# Side-chain swaps in a minibinder against a bacterial DUF4177 protein

The target was a bacterial protein containing a DUF4177 domain. Its binding site lay mainly on strands, where the aromatic W32, Y34, F66, F71, Y73 and Y75 sat among polar residues such as Q36 and the charged D68 and K77.

Target sequence: MNRSLGYLGYLDPPLREPVQPPIVYVRDELVWAYKQLARNLAKEDAPTEAELNALGADGWELTAIFTDSPFVYFYFKRLADSDGN

Starting binder: DEEEENRRFIFKIFVRMDNLFDKYARKIRKSDDDEEVVINMIREAEELRRELYEEAKNERQKEIVDRMTRQAISENFKRIIRIIRRKRRRRKGQ

Here is the predicted structure of the unmutated complex.
Amino acid sequence: MNRSLGYLGYLDPPLREPVQPPIVYVRDELVWAYKQLARNLAKEDAPTEAELNALGADGWELTAIFTDSPFVYFYFKRLADSDGN
Amino acid sequence: DEEEENRRFIFKIFVRMDNLFDKYARKIRKSDDDEEVVINMIREAEELRRELYEEAKNERQKEIVDRMTRQAISENFKRIIRIIRRKRRRRKGQ
Repeated sequence: MNRSLGYLGYLDPPLREPVQPPIVYVRDELVWAYKQLARNLAKEDAPTEAELNALGADGWELTAIFTDSPFVYFYFKRLADSDGN
Repeated sequence: DEEEENRRFIFKIFVRMDNLFDKYARKIRKSDDDEEVVINMIREAEELRRELYEEAKNERQKEIVDRMTRQAISENFKRIIRIIRRKRRRRKGQ
């Protein structure tokens, strides 16, 4: 289930060093929490700026939009708070 | 209901595609053979598309799989190419 969550892995920075062997306590495994917002634009409005900013304040990054008219799906992710395994 | 089932299926497609491409974004940053990594990424994305296609419950969901995976592959291929270009510039500048 959960391995080790290293919140440093939330952003995978460019490595300056050559290949390093994996550390026994690998902290670079990423566990993402995902959130979807779905809107039927024939019946409702797209998310407001305030709604999006509230999600951003909670750490949710909008990462994709998928349209299947009249539906639009918004996808957010953030690093999950782990149950350490 | 059918609408919620479709939403959940679409969400599953997104999550699985994102996990795949996030894995390859990390691999490409460490790679000395960028072309091999990209080829493997595309091969694995096509395999995932086939798995999701088999999991689809109806023709609408199959169409959604095709559209979502096509979009995800296209967007992430562009992202991976940018990562490769930035990596190569840094290695030349170092």

The 94-residue helical minibinder met this surface with helices 1 and 3. Each variant was made from the template, the best design up to that point, and compared with it. Every structure and every gain, loss or neutral effect below was computed rather than measured.

## E to A at position 3 and D to N at position 18

These swaps appeared to impair predicted binding. In helix 1, E3 had rested against target F71, while D18 had hydrogen-bonded to target Y34 and formed a salt bridge with target K77. Asparagine lacks the charge for that bridge, a plausible cost, but the variant could not be placed reliably and neither swap was tested alone.

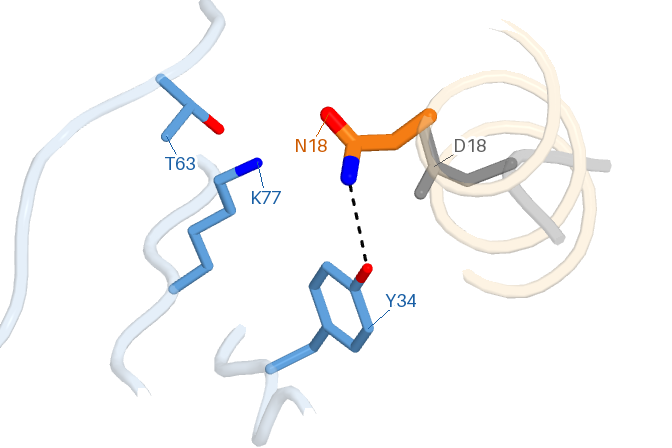
D to N at position 18 near target Y34, T63 and K77, with the old side chain gray, the new one orange and target residues blue. Only one of the repeated predictions is pictured each time, with dashes for its possible hydrogen bonds; only those that persist from model to model count as bonds in the text.

## R to K at position 60

For predicted binding, this swap was beneficial, and the variant became the template. Both arginine and lysine reached from helix 3 to form a salt bridge with target D68. The charge pairing was conserved, so the contacts did not explain the preference for lysine.

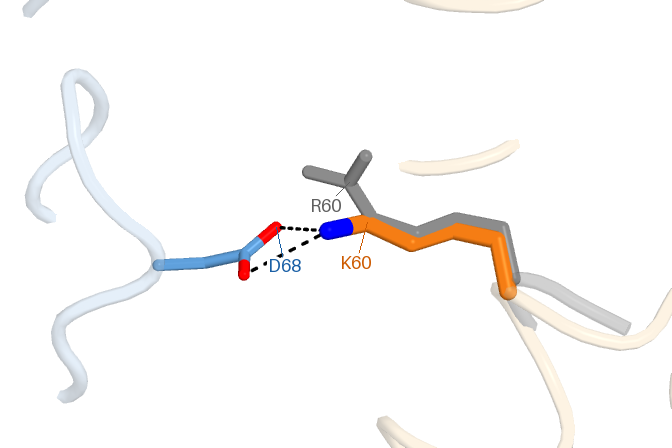
R to K at position 60 beside target D68.

## F to V at position 11, D to T at position 18 and K to L at position 60

Against the target, these swaps made for a far worse binder in the model, with no dependable pose. F11 in helix 1 had lain against target Y34, K35, Q36 and Y75, a patch that valine is probably too small to cover. The other swaps removed the charges paired with target K77 and D68, so any of the three could have contributed.

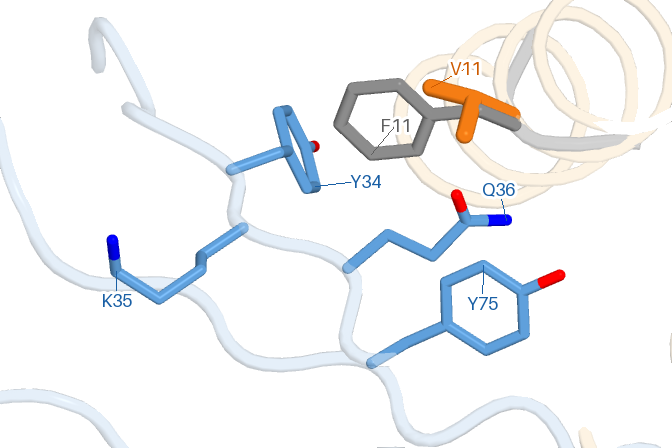
F to V at position 11 with target Y34, K35, Q36 and Y75, the variant laid onto the earlier pose.

## K to R at position 60, R to H at position 67 and M to I at position 68

When these helix 3 swaps were made, predicted binding went down and the pose became uncertain. R67 had touched target F66, hydrogen-bonded to the backbone of target T67 and paired with target D68, while binder M68 had also contacted F66. Short, mostly neutral histidine and branched isoleucine may have lacked the reach, although returning to arginine at position 60 also undid an earlier gain.

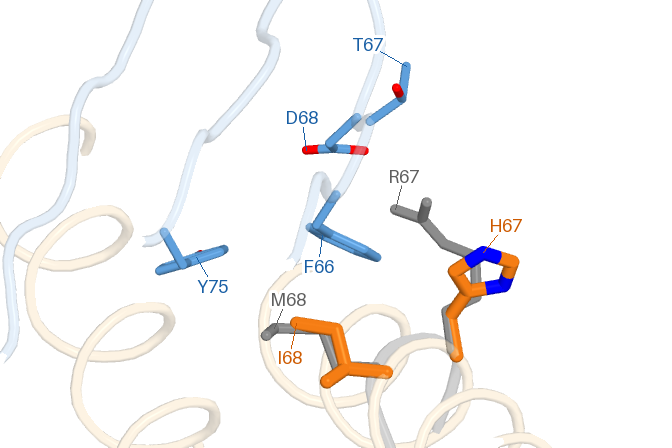
R to H at position 67 and M to I at position 68 with target F66, T67, D68 and Y75, the variant laid onto the earlier pose.

## F to Q at position 11 and K to E at position 60

Relative to the template, this pair was predicted to leave a much poorer binder, whose placement was unresolved. Glutamine replaced the ring lying against target Y34 and Y75 with a polar amide, and glutamate put a negative charge where lysine had paired with target D68. Lost packing and repulsion were both plausible causes.

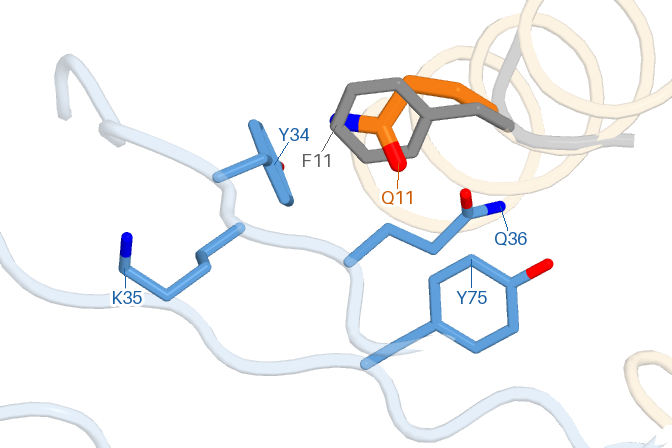
F to Q at position 11 with target Y34, K35, Q36 and Y75.

## I to V at position 10 and F to Y at position 14

These helix 1 swaps appeared to have essentially no effect on predicted binding, and the template was retained. V10 kept the contact with target Y73 and also touched target F66. Y14 preserved the packing against target Y34, A64 and Y75, while its contact with target T63 became a hydrogen bond. Keeping the ring probably explained the tolerance.

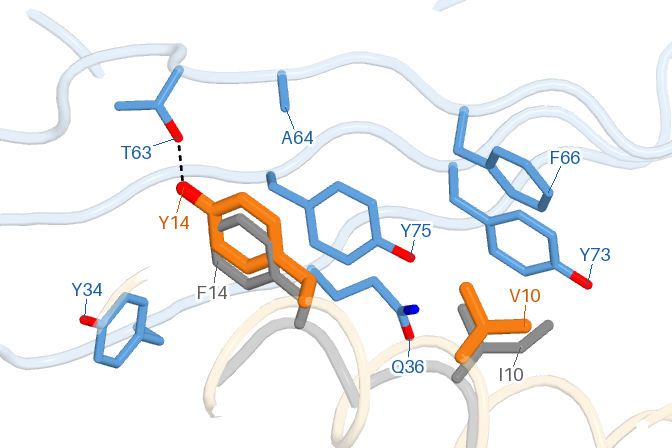
F to Y at position 14 and I to V at position 10 among target Y34, T63, A64, F66, Y73 and Y75.

## F to I at position 14 and R to K at position 67

For predicted binding, this combination was very harmful, and no trustworthy pose emerged. Isoleucine lacks the flat face that F14 had offered to target Y34 and Y75. Lysine retained the charge suited to target D68 but had fewer hydrogen-bond donors than R67, so the loss could not be assigned to the ring alone.

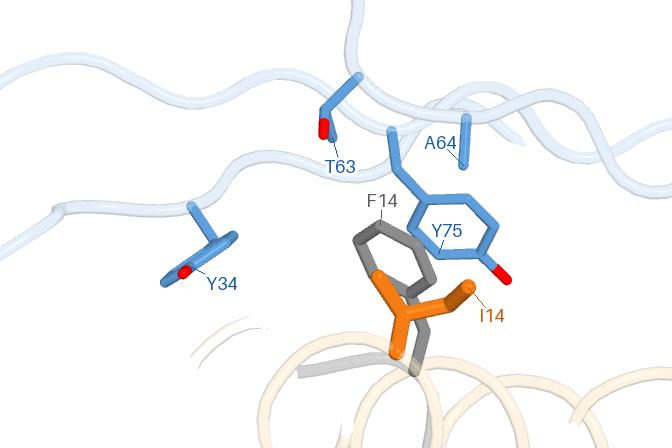
F to I at position 14 with target Y34, T63, A64 and Y75.

## F to Y at position 11, F to D at position 14 and D to E at position 22

Against the target, these swaps made for a far weaker predicted binder that could not be docked with confidence. Aspartate put a charge into the largely nonpolar seat of F14, the likeliest cause. However, position 11 also gained a hydroxyl, and glutamate lengthened a helix 1 side chain that had hydrogen-bonded to target W32.

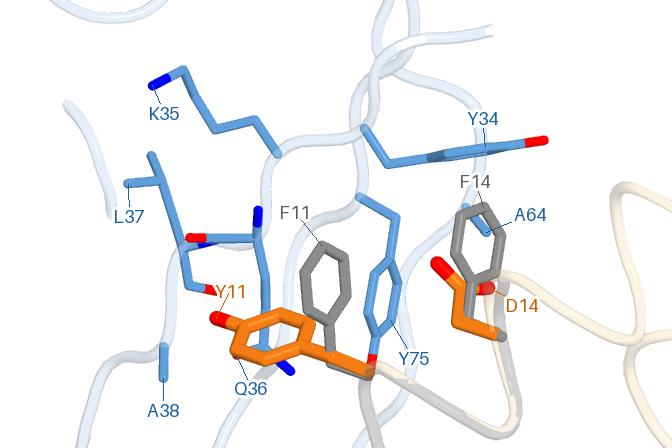
F to Y at position 11 and F to D at position 14 near target Y34, Q36, A64 and Y75, the variant laid onto the earlier pose.

## E to D at position 3 and I to A at position 10

With these swaps in place, predicted binding went up sharply, and the variant became the template. D3 settled against target F71, which E3 had only grazed in the outgoing template, and A10 still met target Y73. Binder D22 lost its packing against target W32 but kept its hydrogen bond. Shorter side chains may have let helix 1 sit more comfortably, though these modest contact changes hardly accounted for so large a gain.

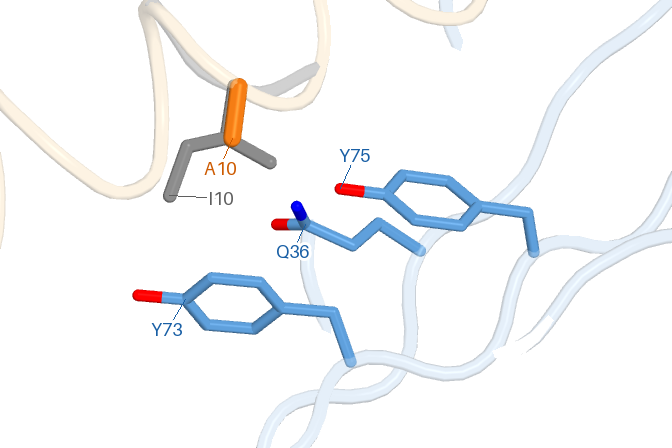
I to A at position 10 with target Q36, Y73 and Y75, the old binder laid onto the new pose.

## K to Q at position 23, K to N at position 60 and I to M at position 64

Compared with the template, these swaps were predicted to give a poorer binder. N60 reduced the salt bridge with target D68 to a hydrogen bond, and M64 in helix 3 touched D68 but no longer target F66. The pose moved, with Q23 in helix 1 brushing target E29 and binder A10 gaining a backbone hydrogen bond to target Y75. These additions apparently did not offset the losses along helix 3.

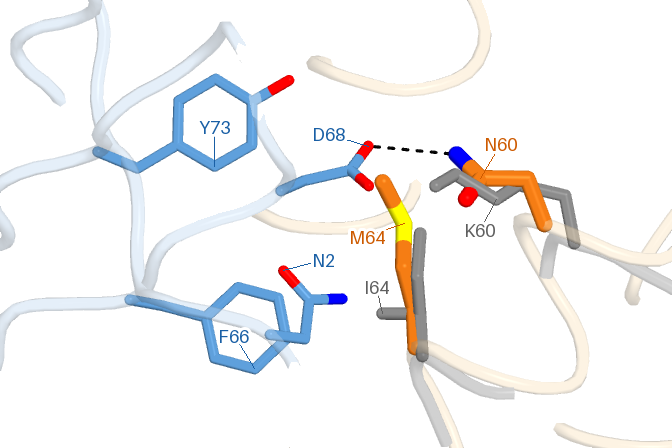
I to M at position 64 and K to N at position 60 near target F66, D68 and Y73.

## R to A at position 7, N to Q at position 19 and K to R at position 23

These helix 1 swaps appeared to improve predicted binding and were carried forward in a new template. A7 gave up the packing against target Q36 and A38 but still touched target Y73 and kept the hydrogen bond to Q36, which used the binder's backbone. Q19 lay against target Y34 instead of hydrogen-bonding to it, and position 23 had no persistent contact before or after. The long side chain of R7 was thus dispensable here, but the source of the gain was unclear.

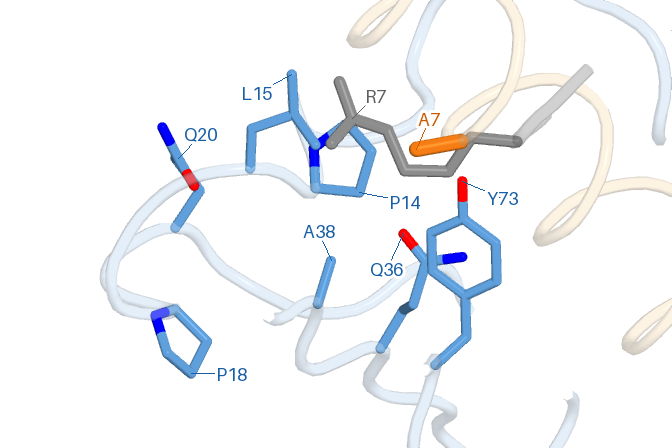
R to A at position 7 with target Q36, A38 and Y73.

## M to H at position 17

For predicted binding, this swap was inconsequential. Neither side chain at this helix 1 position made lasting contact with the target, which probably explained the indifference.

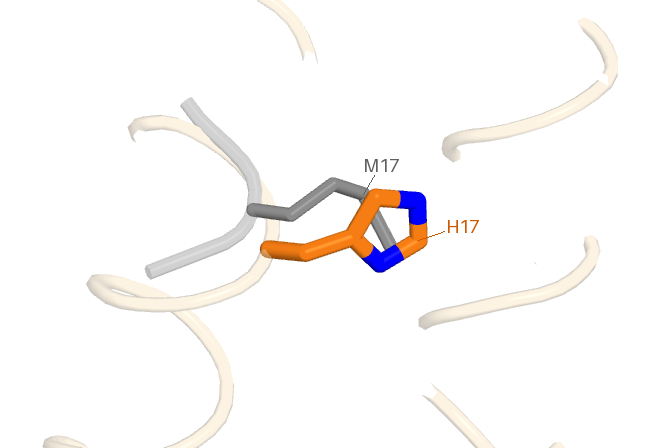
M to H at position 17, with no target residue close enough to be drawn.

## I to L at position 64 and E to A at position 75

Against the target, these helix 3 swaps made for an essentially unchanged binder in the model. L64 packed against target F66 and D68, which I64 had only skimmed in this template, while position 75 stayed out of contact. The pose shifted and binder K60 also packed against D68, but the closer fit brought no clear benefit.

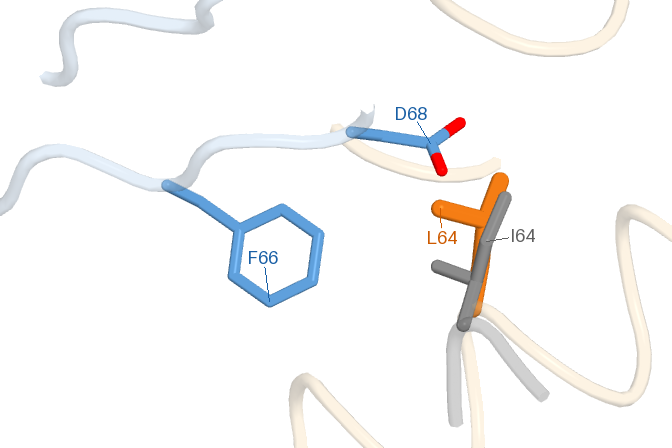
I to L at position 64 with target F66 and D68.

## D to N at position 22 and K to L at position 62

When this pair was introduced, predicted binding fell. D22 had hydrogen-bonded to target W32, whereas N22 bonded to target Y34 in an altered pose. Position 62 in helix 3 had no stable contact either way. Losing the W32 bond was therefore the more direct explanation, though it was not isolated.

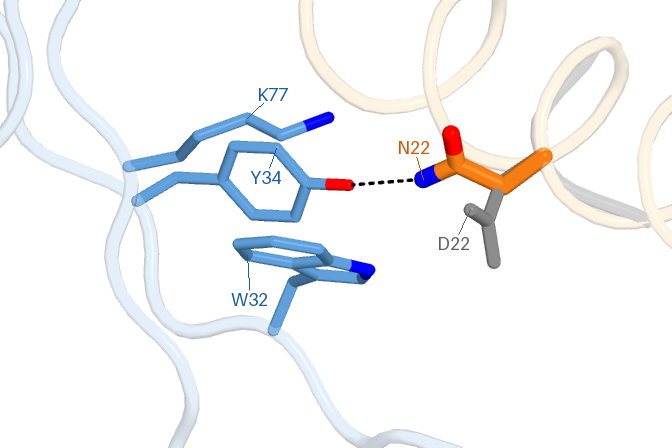
D to N at position 22 with target W32, Y34 and K77, the old binder laid onto the new pose.

## N to K at position 6, R to K at position 67 and M to R at position 68

Relative to the template, these swaps were predicted to leave a weaker binder. K6 in helix 1 traded a glancing contact with target Y73 for packing against target F71 and a salt bridge with target D68, and binder F11 gained a backbone hydrogen bond to target Q36 as the pose moved. K67 kept its salt bridge but lost the bond to the backbone of target T67, and R68 touched target F66 without the contact M68 had made with target Y75. The helix 3 losses may have outweighed the gains.

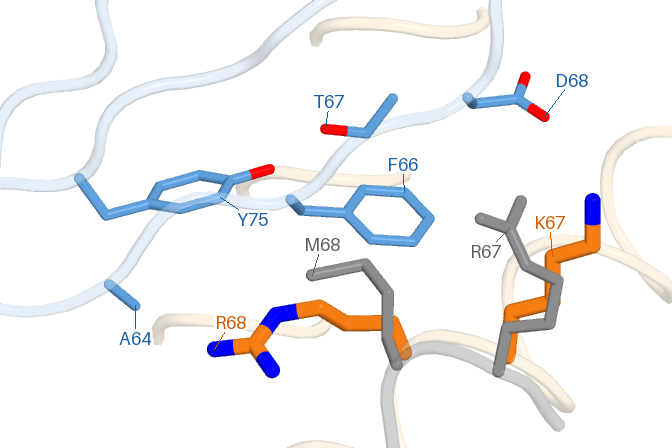
R to K at position 67 and M to R at position 68 with target F66, T67, D68 and Y75.

## M to H at position 17 and R to A at position 26

These swaps appeared to have little effect on predicted binding. Position 17 again stayed clear of the target, and A26 in helix 1 lost only faint contacts with target loop residues R27 and E29. In the shifted pose, binder D22 paired with target K77 and binder I64 met target D68, without net benefit.

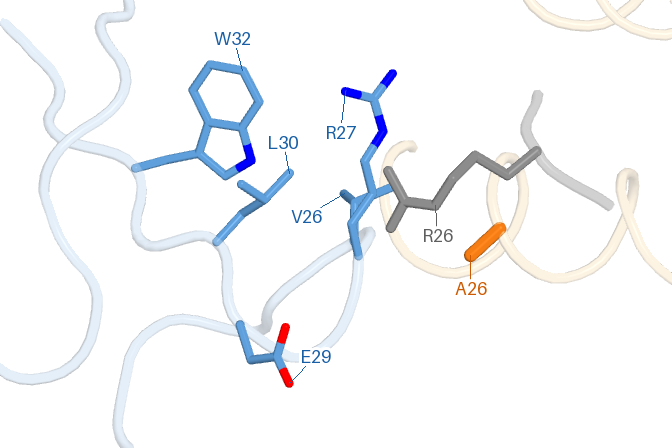
R to A at position 26 near target R27, E29, L30 and W32.

## A to S at position 7, R to M at position 16 and E to K at position 51

For predicted binding, these swaps were about neutral. S7 retained the contacts of alanine and added a side-chain hydrogen bond to target Q36, which may merely have replaced bonds to water. Position 16 in helix 1 and position 51 in helix 2 remained outside the interface.

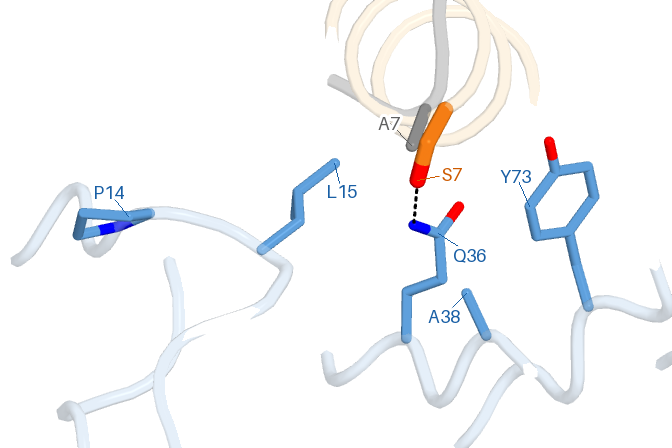
A to S at position 7 with target Q36, A38 and Y73.

## K to A at position 12 and K to M at position 60

Against the target, this pair made for a worse predicted binder. Position 12 in helix 1 had no consistent contact before or after, but M60 lost touch with target D68 and the pose changed. Methionine resembles lysine in length without its charge, which pointed to the missing salt bridge.

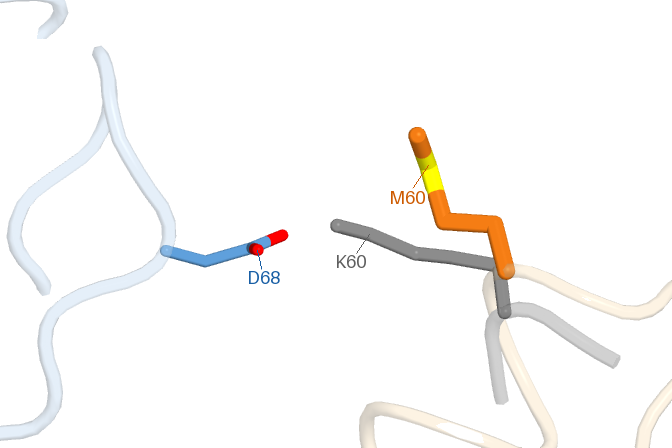
K to M at position 60 beside target D68.

## R to K at position 23, E to K at position 55 and Q to M at position 71

Once these swaps were made, predicted binding dropped. Neither position 23 nor position 55, in helix 2, held on to the target. Q71 in helix 3 had hydrogen-bonded to the backbone of target I65, whereas M71 only grazed target A64, I65 and F66. An exposed strand backbone probably suited an amide better than a nonpolar side chain.

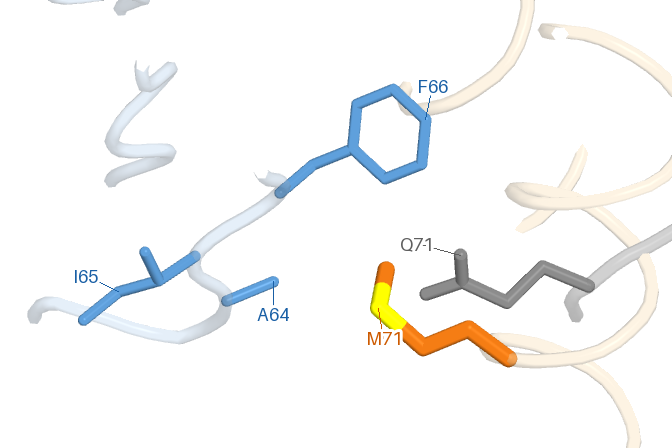
Q to M at position 71 with target A64, I65 and F66.

## The resulting design

The best design was the template formed by the swaps at positions 7, 19 and 23. It differed from the start by D3, A7, A10, Q19, R23 and K60, had a confidently modelled interface and was predicted to bind far better.

Final binder: DEDEENARFAFKIFVRMDQLFDRYARKIRKSDDDEEVVINMIREAEELRRELYEEAKNEKQKEIVDRMTRQAISENFKRIIRIIRRKRRRRKGQ

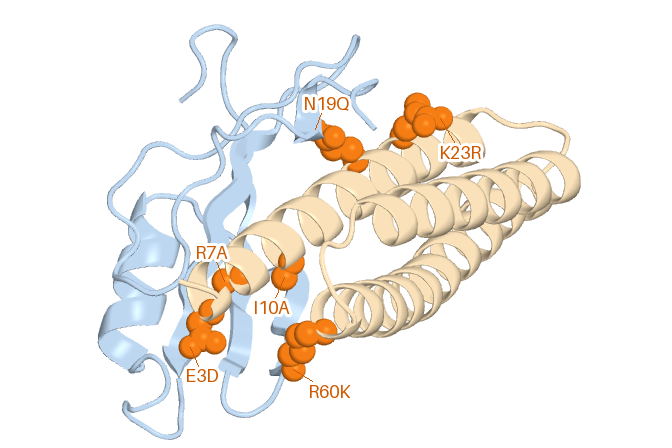
The whole final complex, with the target pale blue, the binder pale orange and the side chains that differ from the start as orange spheres.

## What the predictions favored

In helix 1, the predictions favored aromatic rings at positions 11 and 14 against target Y34 and Y75, with phenylalanine at 11 and phenylalanine or tyrosine at 14. They favored small residues at positions 7 and 10 facing target Y73, and aspartate at positions 3, 18 and 22, meeting target F71, K77 and W32 respectively. In helix 3, they favored lysine at 60 and arginine at 67 for target D68, methionine at 68 against target F66 and Y75, and glutamine at 71 for the backbone of target I65.

The changes to avoid were removing either ring, neutralizing the charges facing target K77 and D68, and giving up the hydrogen bonds to target W32 and the strand backbone. Extra contacts alone did not ensure better predicted binding. Since most swaps were made in combination, these preferences remained largely inferences.